How does a small protein grip a surface where greasy side chains sit among charges and exposed backbone? It has to cover the nonpolar parts while repaying any polar group it strips of water. The target here, a peptidyl-prolyl cis-trans isomerase, poses that problem to a 63-residue minibinder made of two helices joined by a loop. All structures and changes in binding are computed, not measured.

The target sequence: MTQAILETEKGTIRLQFFDNDAPNTVANFVKLSQDGFYDGLTFHRVIPGFMSQGGCPHGTGTGGPGYKIPCEINDNPHLAGTLSMAHAGRNTGGSQFFICHEPQPHLDGVHTTFGQTEDDESLKVVRSLRNGDRILSVKIVTDAA

The starting binder: PNEGEKAALRKIRKEIVEAMGPVSELVAGTEPPDMSDEENELASEFFKASVRKLRIIDELLAQ

Predicted structure:
């Protein structure tokens, strides 16, 4: 099982991935994290009660990693703390992701859900984020012993 | 609620969910528009209200 520890200006967000349900999406996020791609980027679009979105290299919502990945639509719903892939249409996701503040069922079947906050502390940090808050680092934790 | 009332609640639930889609497309995604603080607050209130309505409906449907 693969986990991420996101350090932000507002605190730590611990995420558990849906490795089996969205393997290529998880692998992409893991690779970008280990390459330091997200370090110093921001949550450029936060709408309280909806979600916190980040991972744009330009901080504007228009950027990505220079490539796109296919959607991996699965049965995991958008719940409070669900990690999901941002896009501008099916199969256009790259580096941008969002974490839901509350259940957002209108997104089910539209975005790839690929993880979930591990605890209430992480969810509180997600809800506390505001536009411009920085991602300081993303550490990947694998317990495949 | 009886089965007729549950069917009506499911219809209302569907309508709320369907209304949330266009608003999320307007205010978020990978090419979001520039929004004033007031516009951002209005979007926030819309989603908070929608989520509350869905929660109440789901609680009633579970009875």
């Amino acid at each position: 099982m693969t986990q991420a520890i996101l350090e932000t200006e507002k605190g730590t967000i611990r995420l558990q991935f849906f490795d089996n349900d969205a393997p290529n999406t998880v692998a992409n996020f893991v690779k970008l994290s280990q390459d330091g791609f997200y370090d110093g980027l921001t949550f450029h679009r936060v709408i309280p009660g909806f979600m916190s979105q980040g991972g744009c290299p330009h901080g504007t919502g228009t950027g990505g990693p220079g490539y796109k990945i296919p959607c991996e639509i699965n049965d995991n719903p958008h719940l409070a703390g669900t990690l999901s892939m941002a896009h501008a249409g099916r199969n256009t996701g790259g580096s941008q992701f969002f974490i839901c503040h509350e259940p957002q069922p209108h997104l089910d079947g539209v975005h790839t859900t690929f993880g979930q906050t591990e605890d209430d502390e992480s969810l509180k940090v997600v809800r506390s984020l505001r536009n411009g808050d920085r991602i300081l680092s993303v550490k990947i934790v694998t317990d495949a012993a | 609620p009886n089965e007729g009332e549950k069917a009506a609640l499911r219809k209302i639930r569907k309508e709320i969910v369907e209304a949330m889609g266009p608003v999320s497309e307007l205010v978020a995604g990978t090419e979001p528009p520039d929004m004033s603080d007031e516009e951002n607050e209005l979007a926030s209130e819309f989603f908070k209200a929608s989520v509350r309505k869905l929660r109440i409906i789901d609680e009633l449907l579970a009875q």

Each trial makes replacements in the reference, the best design so far, and is judged against it.

What is the predicted effect of Ser24→Asp + Ala43→Gly on binding? Strongly negative. In the reference, Ser24 on the binder's first helix lies against target Phe50, and Ala43 on the second grazes target Ile47. The variant cannot be placed reliably on the target. A carboxylate may be costly beside an aromatic ring, and glycine may loosen the helix, but the two effects cannot be separated. The starting design remains the reference.

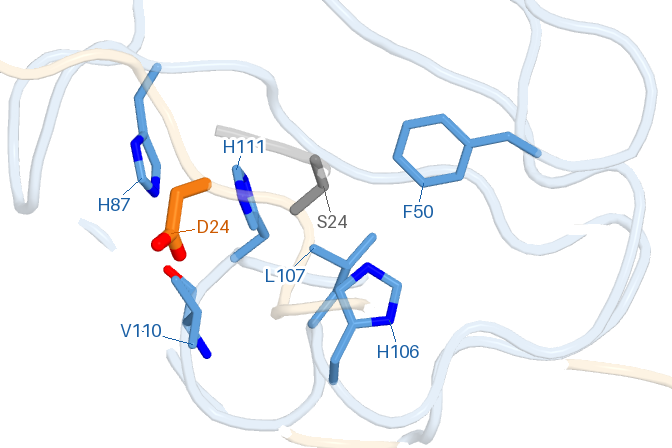
Ser24→Asp laid onto the reference pose near target Phe50 and His106, with the old side chain gray, the new one orange and target residues blue. Dashes in these pictures mark polar contacts in a single prediction; the description keeps to bonds found in a majority of the models.

Does Lys48→Thr + Val51→Leu make the modelled association less stable? Yes, and the pair is dropped. Both sit on the second helix. Lys48 rests along target Pro48 and Gly49, which the shorter threonine hardly reaches. Leu51 keeps valine's contact with target Glu102. Elsewhere, binder Ala28 gains contacts with target Phe50, Met51 and Gln53, while binder Val17 leaves target Pro105, apparently a poor exchange.

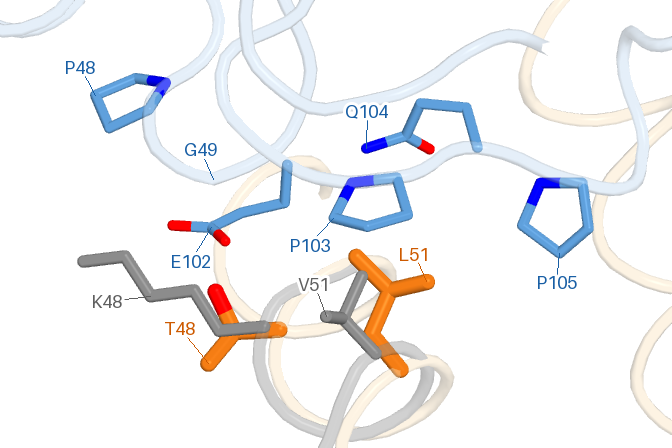
Lys48→Thr + Val51→Leu beside target Pro48, Gly49 and Glu102.

Had the binder carried Val27→Tyr + Thr30→Leu, would it be expected to hold on more firmly? No, about as firmly as before, so the reference stands. Tyr27, late in the first helix, keeps the backbone hydrogen bond to target Arg45 but loses valine's contact with Ile47. In the loop, Leu30 still meets target Ala86, His87 and Gln96, and trades threonine's hydrogen bond to the Ala88 backbone for simple contact. These changes may each be minor, or they may cancel.

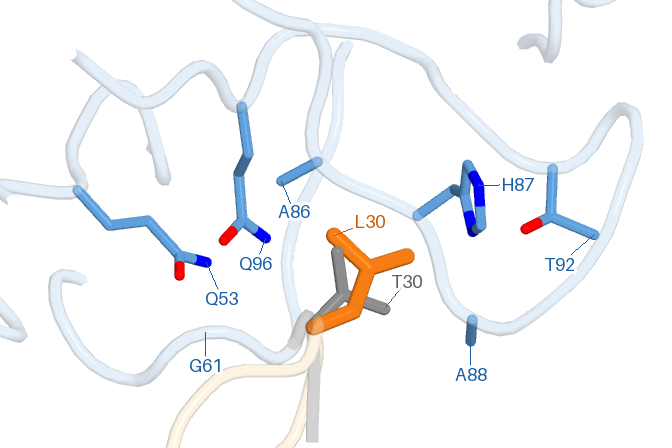
Thr30→Leu among target Ala86, His87, Ala88 and Gln96.

Which word fits the predicted binding of Met20→Asn + Asn40→Tyr, stronger or weaker? Weaker, by a wide margin. Met20 on the first helix leans on target His106, and Asn40 on the second hydrogen-bonds to the backbone of target Val46. With both replaced, no dependable complex emerges. Lost nonpolar reach at 20 or added bulk at 40 could be responsible, and neither replacement is kept.

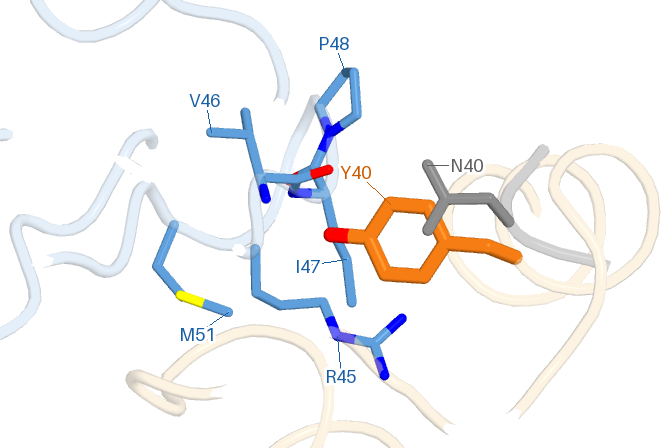
Asn40→Tyr laid onto the reference pose near target Arg45, Val46 and Ile47.

What does Met20→Arg alone do to computed binding? Its effect is strongly negative, and methionine stays. Where methionine lay against target His106, arginine leaves the binder's whole position uncertain. Arginine has plenty of length, so the likely trouble is its bulky, charged tip in a spot that suits a flexible, nonpolar chain.

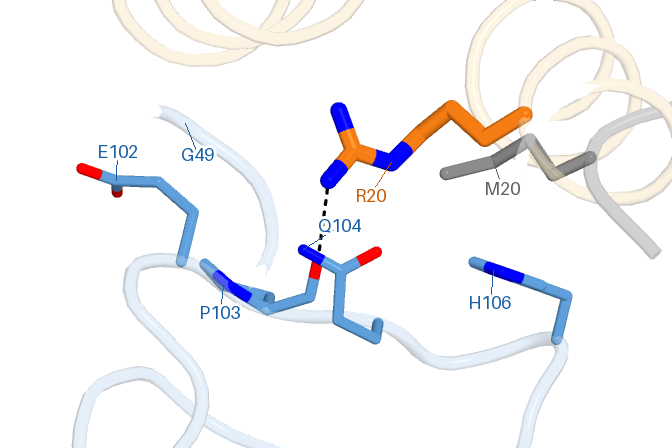
Met20→Arg with target Glu102, Gln104 and His106.

Is the association predicted to be less stable with Val51→Leu by itself? Yes, so valine is retained. Leucine still touches target Glu102, yet binder Val17 and Leu54 both lose target Pro105, and binder Pro32 loses target Arg45. The larger side chain seems to nudge other parts of the binder out of place. This replacement therefore carries a cost even without the change at Lys48.

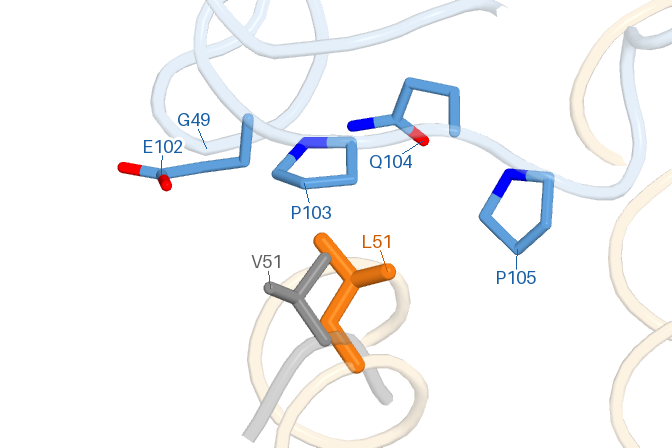
Val51→Leu beside target Glu102, Pro103 and Pro105.

Would Glu31→Arg + Leu54→Val give a firmer hold in the model? No, a far looser one, and both are discarded. Loop residue Glu31 only brushes target Gly61, while Leu54 on the second helix sits against target Pro105. The variant has no trustworthy placement. Valine may fall short of the proline, though the charge reversal in the loop could matter as well.

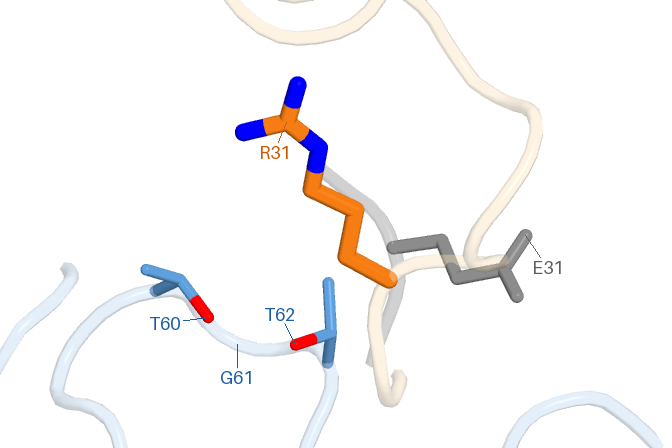
Glu31→Arg near target Thr60, Gly61 and Thr62.

Is binding expected to be stronger or weaker with Asn40→Met + Ser44→Asn? Much weaker, leaving the reference unchanged. The original residues hydrogen-bond from the second helix to the target backbone, Asn40 at Val46 and Ser44 at Pro48, which the serine also nestles against. Methionine cannot donate such a bond, and asparagine may be too large at 44. With no reliable structure for the variant, both explanations are conjecture.

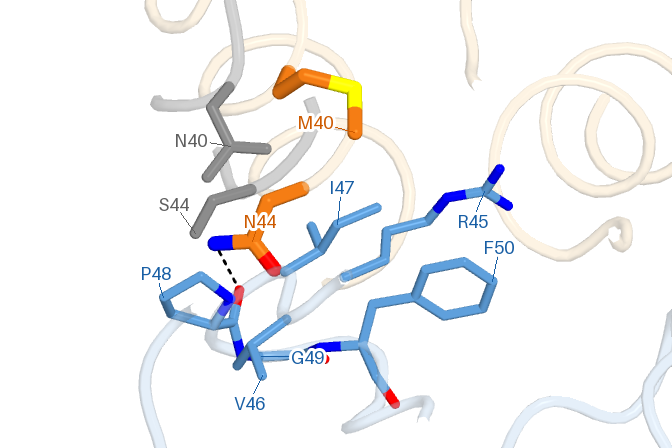
Asn40→Met + Ser44→Asn along target Val46, Ile47 and Pro48.

And the predicted effect of Phe47→Ile + Val51→Arg? Negative, and heavily so. On the second helix, binder Phe47 meets target Phe50 and binder Val51 meets target Glu102. An arginine near a glutamate looks attractive on paper, but the variant finds no settled arrangement. Losing the aromatic pairing may hurt, as may crowding at 51, which would agree with the leucine result. Neither replacement goes forward.

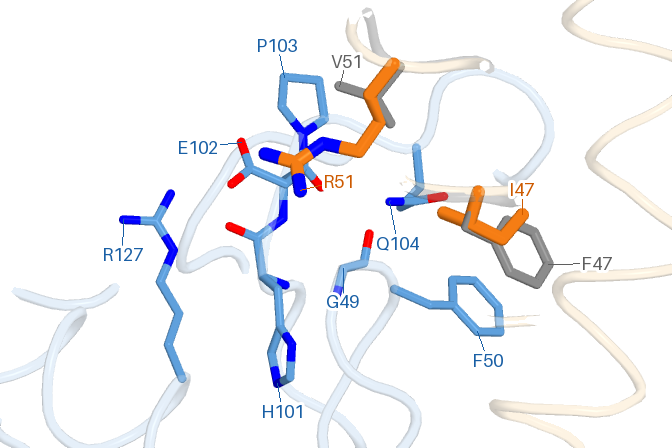
Phe47→Ile + Val51→Arg laid onto the reference pose near target Phe50 and Glu102.

Does Ala28→Glu destabilize the computed complex? Yes, and alanine remains. Near the end of the first helix, Ala28 lightly touches target Phe50, Met51 and Gln53, whereas glutamate finds no lasting partner and the binder shifts. New contacts form with target Leu107, Thr60 and Ile47, but binder Val17 leaves Pro105, Ser24 leaves Phe50, and Val27 loses its backbone bond to Arg45. The binder plausibly moves to avoid burying the charge.

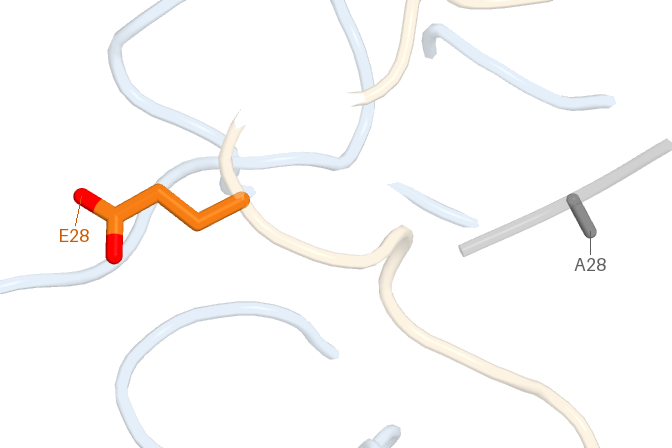
Ala28→Glu with the earlier binder laid onto the new pose, and no target residue near enough to be drawn.

With Ser24→Leu + Thr30→Gly, would the modelled binder grip more firmly? No, far less firmly, and the pair is set aside. Ser24's contact with target Phe50 and Thr30's contacts around target Ala88 give way to an undetermined binding mode. Leucine might seem a good match for phenylalanine, but there may be no room for it. Glycine also removes a side chain and could slacken the loop.

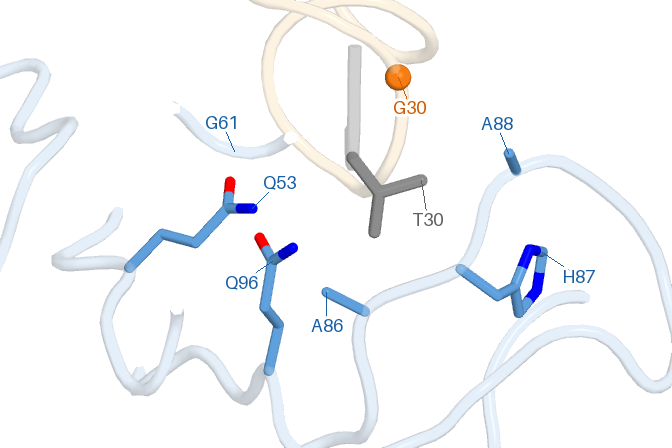
Thr30→Gly near target Ala86, His87 and Ala88.

Stronger or weaker: what is predicted for Met20→Gln? Weaker, so Met20 stays. Glutamine preserves the contact with target His106 and even adds a hydrogen bond to it. Meanwhile binder Ala28 gains target Phe50 and binder Pro32 loses target Gly61. These contacts do not readily explain the decline. Perhaps removing water from the amide costs more than the new bond returns.

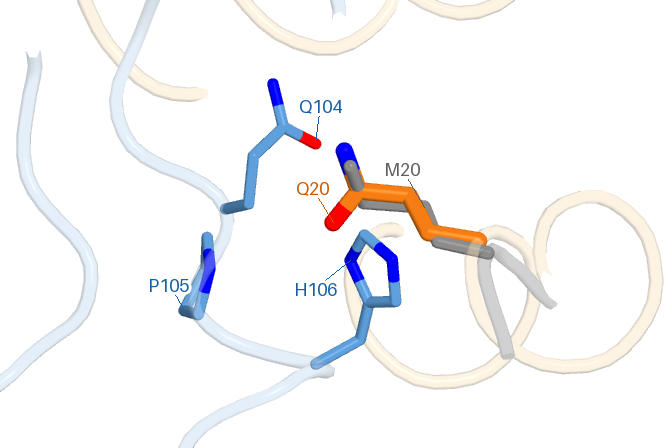
Met20→Gln beside target Gln104, Pro105 and His106.

What effect should Ser24→Tyr + Leu54→Tyr have on binding? A large negative one is predicted, and neither is adopted. Serine adjoins target Phe50 and leucine adjoins target Pro105, but with tyrosines the binder cannot be located with confidence. The rings may be too big. Aspartate, leucine and tyrosine at 24 all appear in poor variants, though always alongside another replacement.

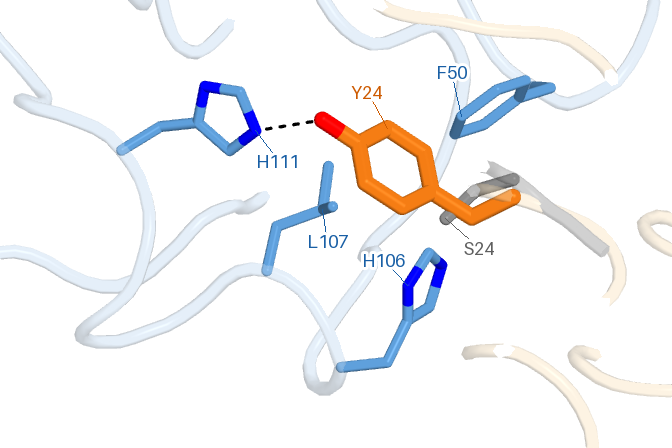
Ser24→Tyr with target Phe50, His106, Leu107 and His111.

Does Met35→Asp + Ser44→Phe lower the expected stability of the association? Yes, greatly, and the reference holds. Loop residue Met35 lies against target Arg45, and Ser44 bonds to the backbone of target Pro48. The variant yields no credible complex, so there is no evidence for a salt bridge from aspartate to that arginine. Phenylalanine lacks serine's hydroxyl and may collide with the proline, although its share of the damage is unknown.

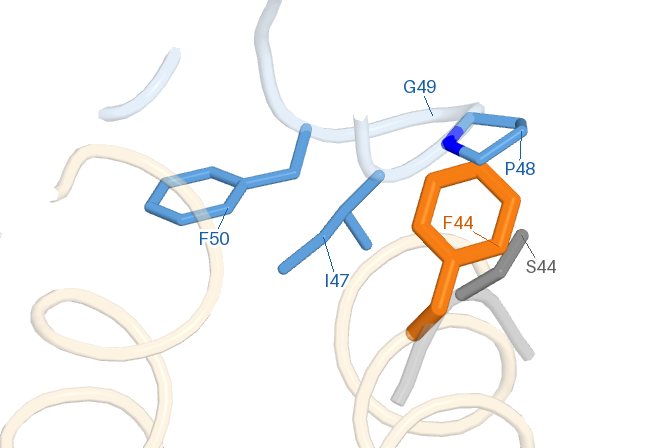
Ser44→Phe laid onto the reference pose near target Ile47, Pro48 and Gly49.

Had the replacement been Ala43→Arg, would the predicted hold be firmer? No, much less firm, and alanine is kept. Ala43 makes only glancing contact with target Ile47, yet arginine here leaves the docking unresolved. A light contact need not mean free space: the long side chain may crowd Ile47 or bring its charge too near target Arg45.

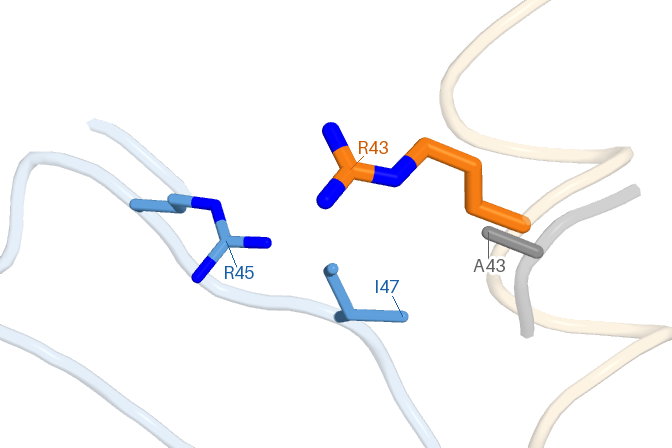
Ala43→Arg beside target Arg45 and Ile47.

Does Thr30→Ile make computed binding stronger or weaker? Stronger, and this variant becomes the reference. Isoleucine gives up the hydrogen bond to the target Ala88 backbone and the contact with Gln96, and lies against Ala86, His87 and Ala88. Next door, binder Glu31 gains a backbone-to-backbone hydrogen bond with target Gly61 and touches Thr62. Isoleucine keeps threonine's branching near the backbone while adding nonpolar surface, which may seat the loop better. Leucine lacks that branching, but its trial also changed position 27, so the comparison is imperfect.

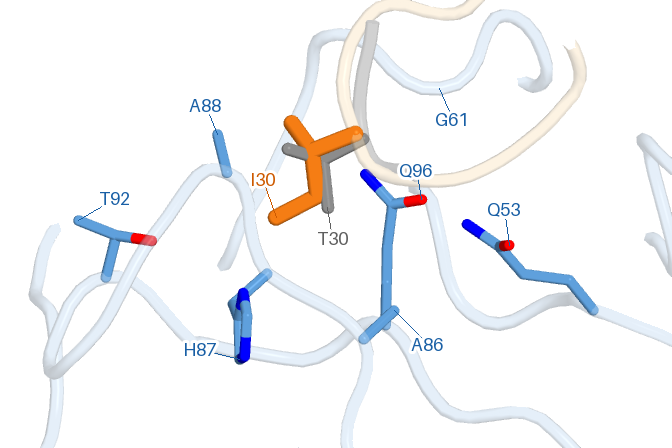
Thr30→Ile among target Gly61, Ala86, His87 and Ala88.

What is the predicted effect of adding Gly29→Lys + Asn40→Glu? Positive. Both join Ile30 in the reference. At the end of the first helix, Lys29 loses glycine's backbone bond to target Gln53 and has no persistent partner. Glu40 hydrogen-bonds to target Asn131 in place of the Val46 backbone. The loop's contacts change too: Ile30 leaves target Ala86 and His87 and gains a backbone bond to Arg45, Pro32 reaches target His44, and Glu31 loses its bond with target Gly61. The new bonds may outweigh the old, but neither replacement can be credited alone.

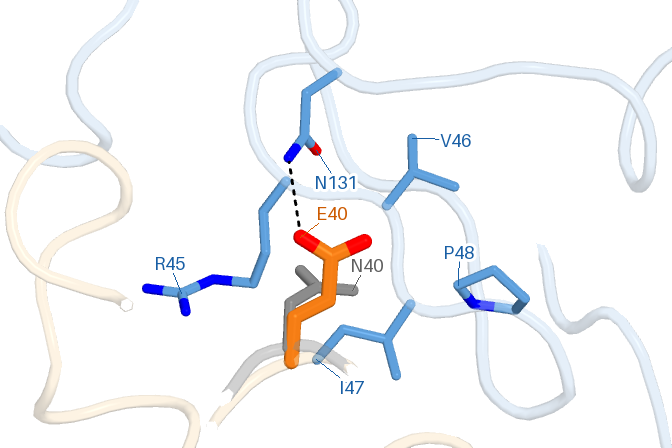
Asn40→Glu near target Arg45, Val46 and Asn131.

Does Val27→Ile + Pro33→Lys make the modelled association less stable? No, it becomes more stable, and both are carried forward. Ile27 keeps the backbone bond to target Arg45 and the contact with Ile47, and now also presses against Arg45. In the loop, Pro33 only skims target Thr60 in the reference, and lysine makes no consistent contact. Isoleucine's extra carbon plausibly fills a gap, though a contribution from Lys33 cannot be excluded.

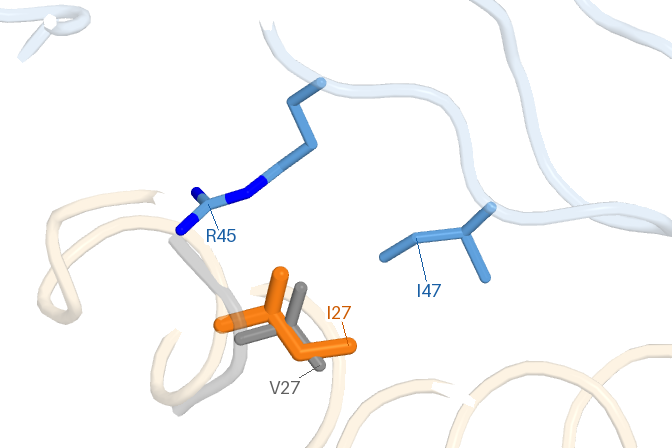
Val27→Ile beside target Arg45 and Ile47.

The best design overall carries Val27→Ile + Gly29→Lys + Thr30→Ile + Pro33→Lys + Asn40→Glu. It is predicted to bind far better than the start, with a confidently modelled interface.

Its sequence: PNEGEKAALRKIRKEIVEAMGPVSELIAKIEPKDMSDEEEELASEFFKASVRKLRIIDELLAQ

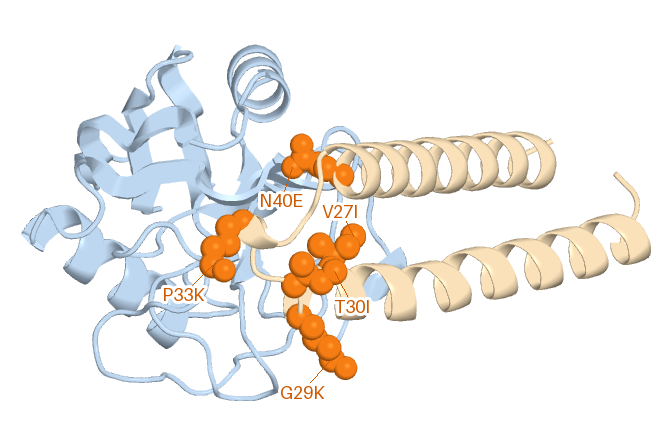
The whole final complex, with the target pale blue, the binder pale orange and side chains that differ from the start as orange spheres.

What, then, does this target want from a binder? On the first helix, the predictions favor nonpolar side chains: Val17 against target Pro105 and His106, Met20 against His106, and Ile27 against Arg45 and Ile47. Small Ser24 fits beside target Phe50 and, in the final design, hydrogen-bonds to His106. In the loop they favor isoleucine at 30, the only gain traced to a single replacement. The backbones of binder residues 27 and 30 bond to target Arg45, while Glu31 meets target Thr62 and Pro32 meets His44, Arg45 and Thr60.

On the second helix, the favored design has hydrogen-bonding side chains at 40 and 44, glutamate for target Asn131 and serine for the Pro48 backbone, with a small alanine at 43 against Ile47. Aromatic Phe47 pairs with target Phe50, long Lys48 covers Pro48 and Gly49, compact Val51 meets Glu102, and Leu54 meets Pro105.

The predictions argue most directly against polar or charged replacements at binder position 20, glutamate at 28, arginine at 43 and extra bulk at 51. Larger residues at 24 and 44 also look unfavorable, on the weaker evidence of paired replacements. Overall, they favor preserving the close fit along the helices and making modest nonpolar additions in and beside the loop.